# Fitting a nanobody to a bacterial NAD(P)-binding protein

A binder at this site has to cover exposed hydrocarbon while accommodating the charged and polar groups around it. The target is an NAD(P)-binding protein from Bacillaceae, possibly a single domain of it, and the surface is largely helical, with acids and bases close to nonpolar side chains. All structures and binding effects described here are computed, and none has been measured.

Target sequence: MARIPLMLDLNEKNIVIVGGGVVAQRRVYSLVESGAFITVISPEVSEGIYIMWKQGLLSWMKKYFEPEDIHDAFLVIAATNHTEVNQSIKQVVPADTLFNMVEDVEQGNIEFPGYFKRGKLSISVSTGGSSPILTSKIKRDLEKVYDWRYEEYVDFLYECRKLIKISSIDRNEKKELLNNLLSDEFLNEDKQEKALEYLKRRLER

Starting nanobody: QVQLVESGGGLVQAGGSLRLSCAASGFTSDILFMAWYRQAPGKEREWVAAIFFSSSSTKYADSVKGRFTISRDNAKNTVYLQMNSLKPEDTAVYYCYVLTEDSYWGQGTQVTVSA

This is the structural model for those sequences.
């Protein structure tokens, strides 16, 4: 099975999550700020899902799953505690619909990696189901290396790149300048500010 | 180590006020929201109020709208519940709740409103 990483724009897409427990809550948490229209289908929901529903972040259908519940879905997530229910969902999901079965990712056509962001920087980790523990460890290690400073740093790199790209300096000089901005000193906000000021003065001439 | 420290409970006469606080520490994942729940003797735990961290939006149960205000100290990851015009039916153990990818509960603080 060959899966490749994709960054999906889920804005205004219909996502159906079947299940209301801890497993479903974790999926809702990862999707709730995507701009998607999330529907949770379950007779009962966790406290977290309930409050997200009260806030208007998702729709809750307080019922058991029925095949017609997914006819407009872009993505269907089977997240119940009952294997037989998850299998029945799989049997009725259209072939072209994105489907994730949380208990067995090989029975769907999409998986959720370990994932974190620092603004424009995003990092995803997957071991292909070999070790969720290793996936979590690697993610945690990377969160320490690419910490909170990287949100502003990546914005700084974006701004510098814009200035350098439109400048009249030599192509090799552009490459060297961009590479120099990767020095650890530029994780410092004062150094970022000075570098931007320097680039504006030098390159706008 | 995740910790939730609640304070501010006590005994108060009907019509009075109390301010609860919940200090959250040790979280490594982003907090989506913090909330207050309460549980009266012999009743199910019920949601009271929530504050969402990214938007600062607040929501309230119908039974407390206009009387309770939830707020946040951004510098300290501390959430407050200002409870005004208290009624005997507000008597309960009040629990702090934090949602990241997982749910976390405080140990509760007793609020008693005498007639």
């Amino acid at each position: 099975m060959a899966r490749i990483p994709l960054m999906l724009d889920l804005n205004e897409k219909n996502i159906v999550i079947v299940g209301g427990g801890v497993v479903a809550q974790r999926r809702v948490y990862s999707l709730v700020e995507s701009g998607a229209f999330i529907t949770v289908i379950s007779p009962e929901v966790s406290e977290g899902i309930y409050i997200m529903w009260k806030q208007g972040l998702l729709s809750w259908m307080k019922k058991y799953f029925e095949p017609e519940d997914i006819h407009d879905a872009f993505l269907v997530i089977a997240a119940t505690n009952h294997t037989e229910v998850n299998q029945s969902i799989k049997q009725v999901v259209p072939a072209d619909t994105l489907f994730n079965m949380v208990e067995d990712v090989e029975q769907g056509n999409i998986e959720f990696p370990g994932y974190f962001k620092r603004g424009k920087l995003s990092i995803s980790v997957s071991t292909g189901g070999s070790s969720p523990i290793l996936t979590s460890k690697i993610k945690r290690d990377l969160e320490k290396v690419y910490d909170w400073r990287y949100e502003e740093y990546v914005d700084f790199l974006y701004e510098c790149r814009k200035l350098i790209k439109i400048s009249s300096i030599d192509r090799n000089e552009k490459k060297e300048l961009l590479n120099n901005l990767l020095s650890d000193e530029f994780l410092n906000e004062d150094k970022q500010e000075k570098a931007l000021e320097y680039l504006k003065r030098r390159l706008e001439r | 180590q995740v910790q939730l420290v609640e304070s501010g409970g006590g005994l108060v006469q009907a019509g009075g006020s109390l301010r609860l606080s919940c200090a959250a520490s040790g979280f490594t994942s982003d907090i989506l929201f913090m909330a207050w729940y309460r549980q009266a003797p012999g009743k199910e735990r019920e949601w009271v109020a929530a504050i969402f961290f990214s938007s600062s939006s607040t929501k309230y149960a119908d039974s407390v709208k206009g009387r309770f205000t939830i707020s946040r100290d951004n510098a300290k990851n501390t959430v407050y519940l200002q409870m005004n015009s208290l009624k005997p039916e507000d008597t309960a153990v009040y629990y702090c709740y934090v949602l990241t990818e997982d749910s976390y509960w405080g140990q509760g603080t007793q609020v008693t409103v005498s007639a």

Numbering runs sequentially along each chain, without an antibody scheme. Substitutions are always in the nanobody, and each variant is built on and compared with the template, the best design up to that point.

## Threonine 28 to leucine, threonine 100 to serine

This pair is predicted to stabilize the complex and becomes the template. Position 28 in CDR1 has no steady contact either way, and position 100 in CDR3 still only grazes target Tyr29. Nearby, binder Glu101 gains packing against target Arg26, while binder Asp30 approaches the like-charged target Glu143. These contacts offer no clear explanation.

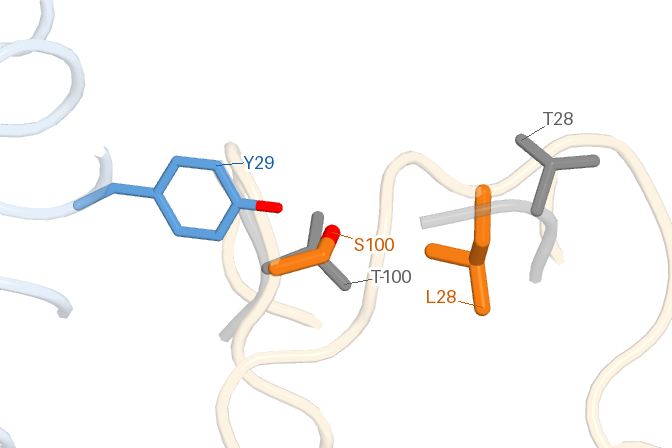
Threonine 28 to leucine and threonine 100 to serine, with target Tyr29; old side chains are gray, new ones orange and target residues blue. Here and below, any dashes link polar atoms that lie close in one sampled model; the text goes by what most predictions agree on, which may be fewer bonds.

## Aspartate 102 to glutamine, serine 103 to asparagine

The predicted effect of these CDR3 substitutions is negative. Asp102 forms a salt bridge with target Arg26, whereas neutral glutamine merely brushes target Gln25. Asn103 makes only glancing contacts, as serine did, and binder Glu101 also loses Arg26. The missing ion pair is a plausible cause.

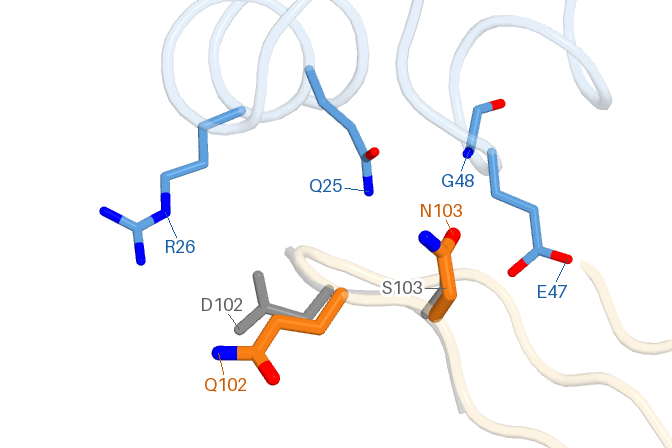
Aspartate 102 to glutamine and serine 103 to asparagine, with target Gln25, Arg26, Glu47 and Gly48.

## Phenylalanine 33 to tyrosine, alanine 50 to leucine

Together these are expected to hurt badly, and no reliable pose emerges. Phe33 in CDR1 rests on target Ile51 and Leu57, while Ala50 in CDR2 skims target Gln55. A hydroxyl on that nonpolar patch, extra bulk at 50, or both could be responsible.

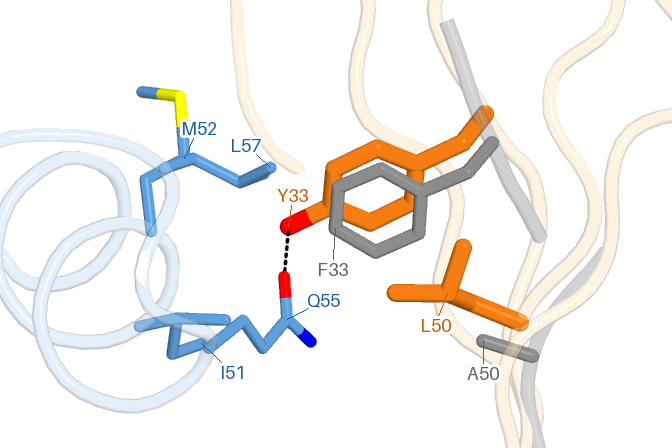
Phenylalanine 33 to tyrosine and alanine 50 to leucine, with target Ile51, Met52, Gln55 and Leu57.

## Leucine 32 to isoleucine

This CDR1 substitution is predicted to destabilize the complex severely, leaving the pose uncertain. Leu32 nestles against target Tyr29, Val32, Glu33 and Met52. Isoleucine has the same size and hydrophobicity but branches closer to the backbone, which suggests that the site selects for shape.

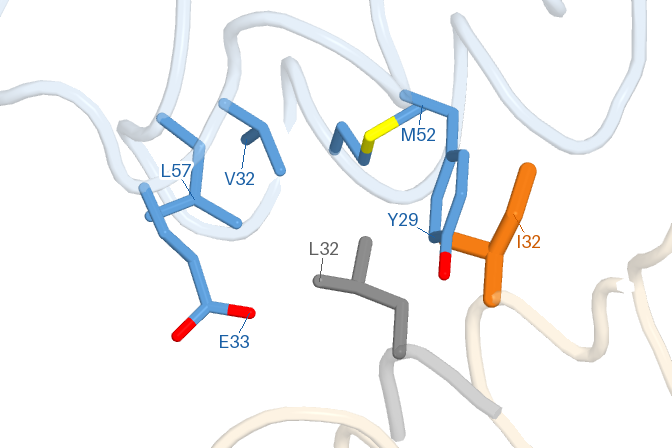
Leucine 32 to isoleucine, with target Tyr29, Val32, Glu33, Met52 and Leu57.

## Isoleucine 31 to tyrosine, leucine 32 to phenylalanine

The predicted effect is strongly negative, with no dependable placement of the nanobody. Ile31 hardly reaches target Tyr29, but its neighbor Leu32 is closely packed. A rigid ring may fit poorly there, although either substitution could contribute.

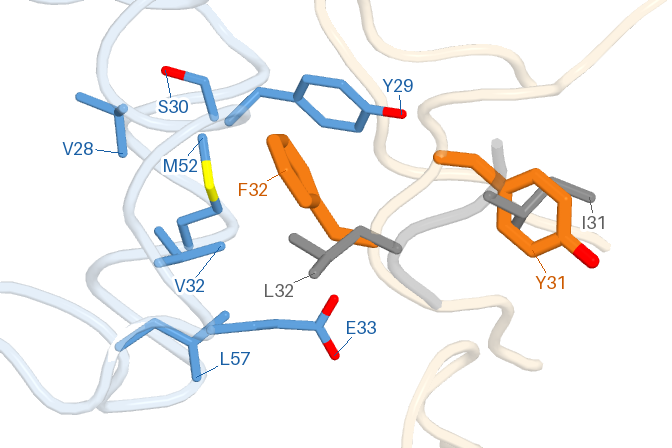
Isoleucine 31 to tyrosine and leucine 32 to phenylalanine, overlaid on the template's pose near target Tyr29, Val32, Glu33 and Met52.

## Leucine 32 to tyrosine, serine 54 to alanine

This variant is expected to hurt considerably, and the pose shifts. Tyr32 packs and makes a backbone hydrogen bond with target Tyr29, but gives up leucine's other partners. Position 54 in CDR2 stays peripheral. New contacts form, yet binder Asp30 and Lys59 lose hydrogen bonds to target Tyr29 and Gln55, as though the larger ring displaces the nanobody.

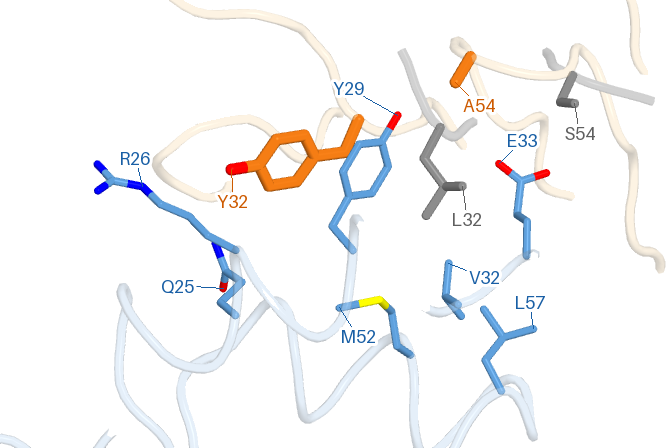
Leucine 32 to tyrosine and serine 54 to alanine, near target Tyr29, Val32, Glu33 and Met52.

## Tyrosine 97 to lysine, serine 103 to aspartate

These CDR3 substitutions are predicted to destabilize the complex greatly, and the model finds no convincing pose. Tyr97 lies against target Ile51, and Ser103 lightly touches target Gln25 and Gly48. Lysine removes an aromatic face, while aspartate may bring an unwelcome charge toward target Glu47.

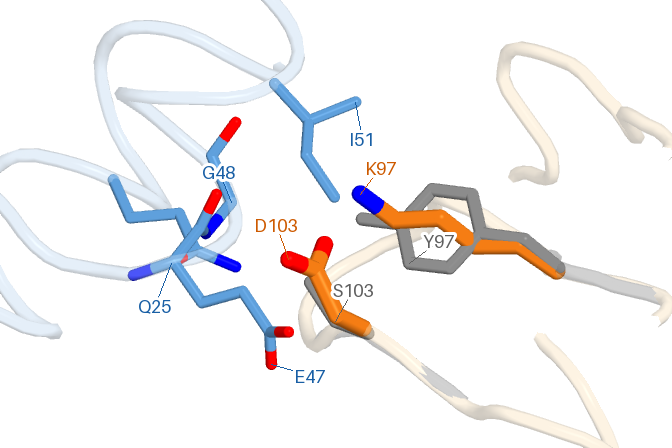
Tyrosine 97 to lysine and serine 103 to aspartate, overlaid on the template's pose with target Gln25, Glu47, Gly48 and Ile51.

## Aspartate 30 to methionine, aspartate 102 to valine

Here the predicted effect is sharply negative, and the binding mode is unresolved. In the template, Asp30 pairs with target Arg118, despite nearby Glu143, and Asp102 pairs with target Arg26. Two nonpolar replacements remove both salt bridges, so their costs cannot be separated.

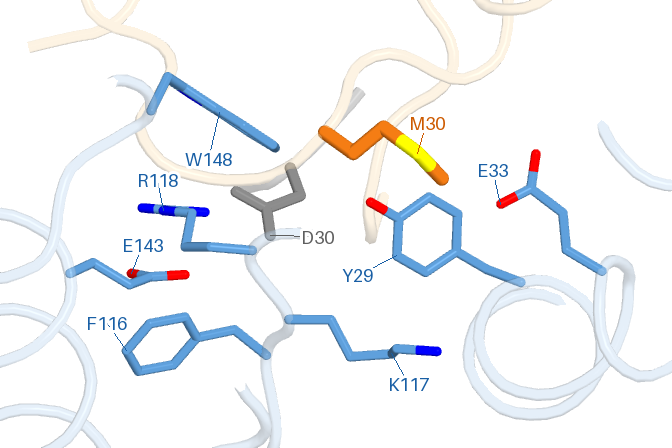
Aspartate 30 to methionine, near target Tyr29, Glu33, Arg118 and Glu143.

## Leucine 32 to methionine, serine 103 to phenylalanine

The combination is expected to hurt a great deal and yields no trustworthy pose. Methionine is nonpolar but lacks the forked tip that Leu32 presents around target Val32 and Met52. Phenylalanine might also crowd target Gln25 and Gly48.

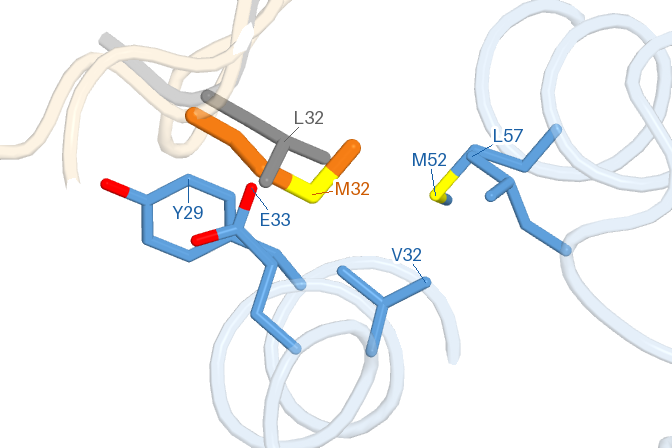
Leucine 32 to methionine, with target Tyr29, Val32, Glu33, Met52 and Leu57.

## Leucine 99 to asparagine, aspartate 102 to asparagine

Two amides in CDR3 are predicted to destabilize the complex markedly, with no clear pose. One replaces the leucine covering target Met52, and the other neutralizes the partner of target Arg26. Both keep roughly the old size, so altered chemistry is the likelier problem.

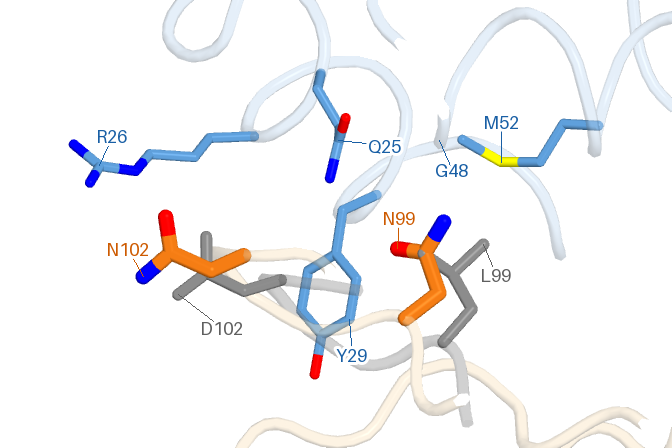
Leucine 99 and aspartate 102 to asparagine, with target Gln25, Arg26, Tyr29, Gly48 and Met52.

## Leucine 32 to threonine, serine 103 to isoleucine

For this pair the predicted effect is heavily negative, and the nanobody cannot be placed with confidence. Threonine is shorter and more polar than leucine, and probably leaves the patch at target Val32 and Met52 underfilled. Isoleucine adds bulk beside target Gln25, which may also matter.

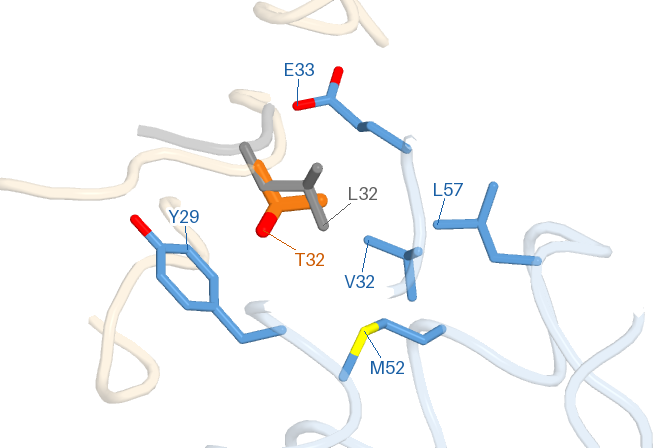
Leucine 32 to threonine, overlaid on the template's pose with target Tyr29, Val32, Glu33, Met52 and Leu57.

## Tyrosine 97 to arginine

Arginine is expected to hurt substantially, leaving no reliable pose. Although target Glu47 offers an opposite charge nearby, a flexible cation seems a poor replacement for the ring against target Ile51.

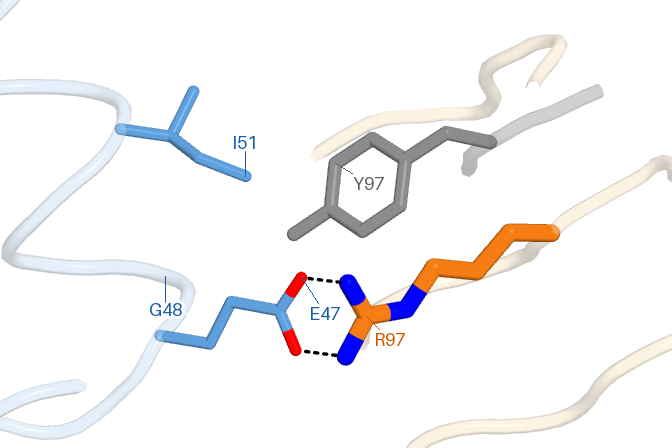
Tyrosine 97 to arginine, with target Glu47, Gly48 and Ile51.

## Tyrosine 97 to histidine

Histidine is predicted to destabilize the complex strongly, and the pose is again uncertain. Its ring is smaller and more polar, so aromaticity alone appears insufficient. Tyrosine's breadth and reach toward target Ile51 and Gly48 may be what counts.

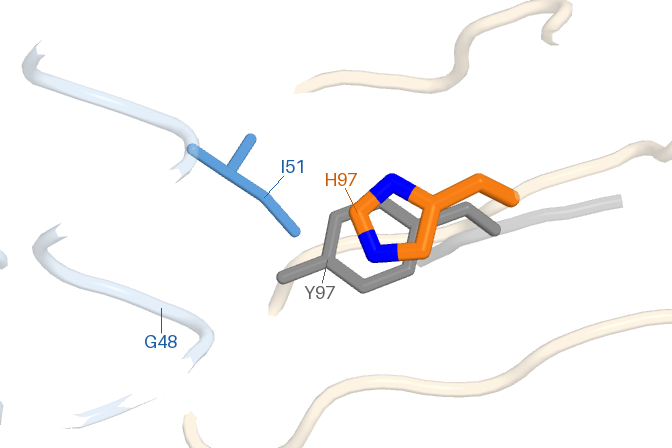
Tyrosine 97 to histidine, with target Gly48 and Ile51.

## Phenylalanine 52 to leucine

The predicted effect of this CDR2 substitution is positive, and it enters the template. Phe52 leans on target Leu57, whereas leucine only grazes target Glu33. The contacts do not explain the gain, though a smaller side chain may let the surfaces settle together.

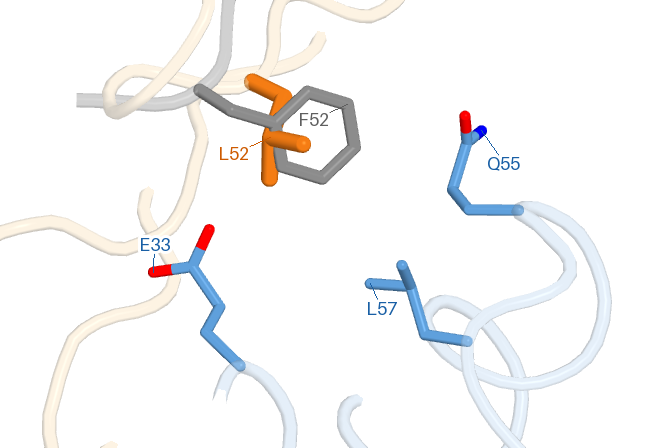
Phenylalanine 52 to leucine, with target Glu33, Gln55 and Leu57.

## Aspartate 30 to arginine, phenylalanine 33 to leucine

These CDR1 substitutions are expected to help greatly, and both are carried forward. Arg30 trades aspartate's salt bridge to target Arg118 for one to target Glu33 and escapes the repulsion from target Glu143. It keeps the backbone hydrogen bond to target Tyr29 and adds a bond to that residue's backbone. Leu33 preserves the packing on target Ile51.

Binder Phe27 and Lys59 lose contacts, but binder Leu28 now packs against target Glu143 and Lys144, and its backbone hydrogen-bonds to target Arg118. Better charge matching is a reasonable inference, although neither substitution is tested alone.

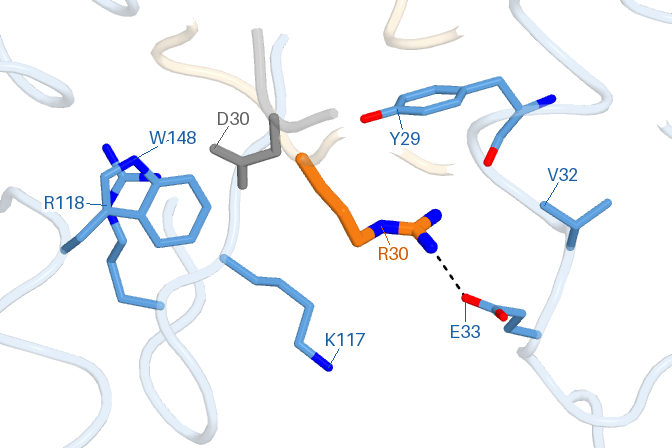
Aspartate 30 to arginine, near target Tyr29, Glu33 and Arg118.

## Isoleucine 51 to proline, leucine 52 to phenylalanine

This CDR2 pair is predicted to destabilize the complex considerably. Proline loses the faint contact of binder Ile51 with target Gln55. Phe52 packs on target Leu57, as Leu52 does in the current template, but binder Leu32 loses its hold there. Proline may distort the backbone, and the returning ring may undo the earlier gain.

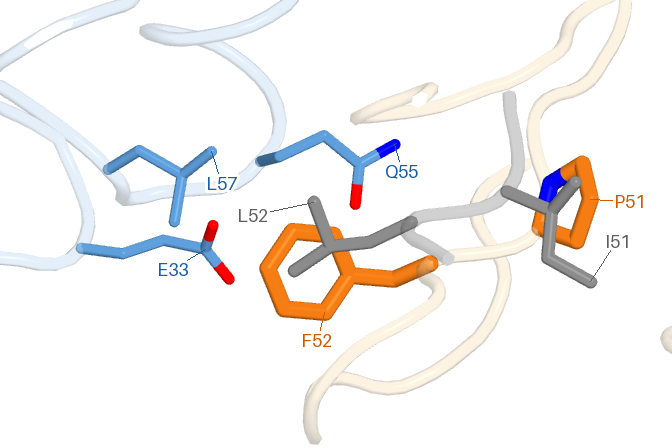
Isoleucine 51 to proline and leucine 52 to phenylalanine, with target Glu33, Gln55 and Leu57.

## Serine 57 to asparagine, serine 100 to threonine

The predicted effect is neutral, so the template stays. Position 57 in CDR2 still skims target Gln55, and Thr100 packs more fully on target Tyr29. Binder Arg30 gains target Trp148 and Glu151 but loses its bond to the Tyr29 backbone, while binder Ser29 releases target Glu143. The exchanges appear to balance.

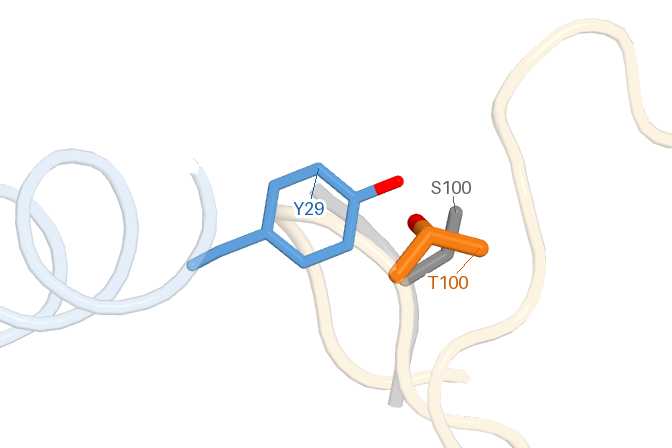
Serine 100 to threonine, with target Tyr29.

## What this target asks of a binder

The best design carries threonine 28 to leucine, aspartate 30 to arginine, phenylalanine 33 to leucine, phenylalanine 52 to leucine and threonine 100 to serine. Its interface is modelled with confidence, and it is predicted to bind far better than the start.

Final nanobody: QVQLVESGGGLVQAGGSLRLSCAASGFLSRILLMAWYRQAPGKEREWVAAILFSSSSTKYADSVKGRFTISRDNAKNTVYLQMNSLKPEDTAVYYCYVLSEDSYWGQGTQVTVSA

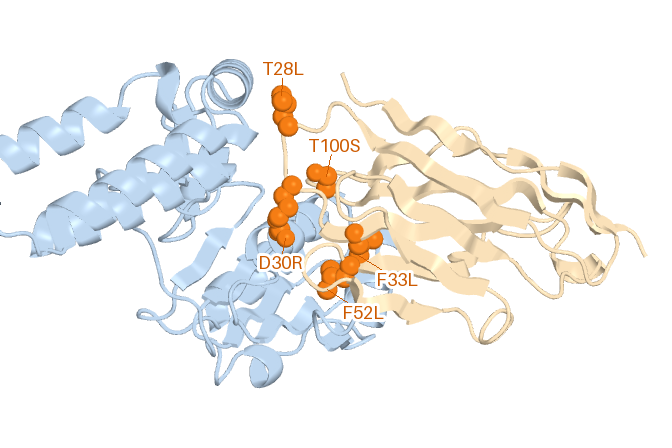
The final complex, with the target pale blue, the nanobody pale orange and side chains that differ from the start as orange spheres.

The predictions favor a closely fitted nonpolar center. The clearest preferences are leucine at 32, against target Tyr29, Val32 and Met52, and tyrosine at 97, beside target Gly48 and Ile51. Leucines at 33, 52 and 99 cover target Ile51, Leu57 and Met52, respectively. Framework Tyr37, Trp47 and Trp105, never varied, support the contact along target Glu47 to Lys54.

At the rim, the predictions favor complementary charges, with Arg30 facing target Glu33 and Asp102 facing target Arg26, though both rest on paired substitutions. Positions 57 and 100 appear to accept small polar residues. They argue against reshaping position 32, putting a cation or smaller ring at 97, or returning bulk to 52, and more tentatively against neutralizing 102, enlarging 103 or placing proline at 51.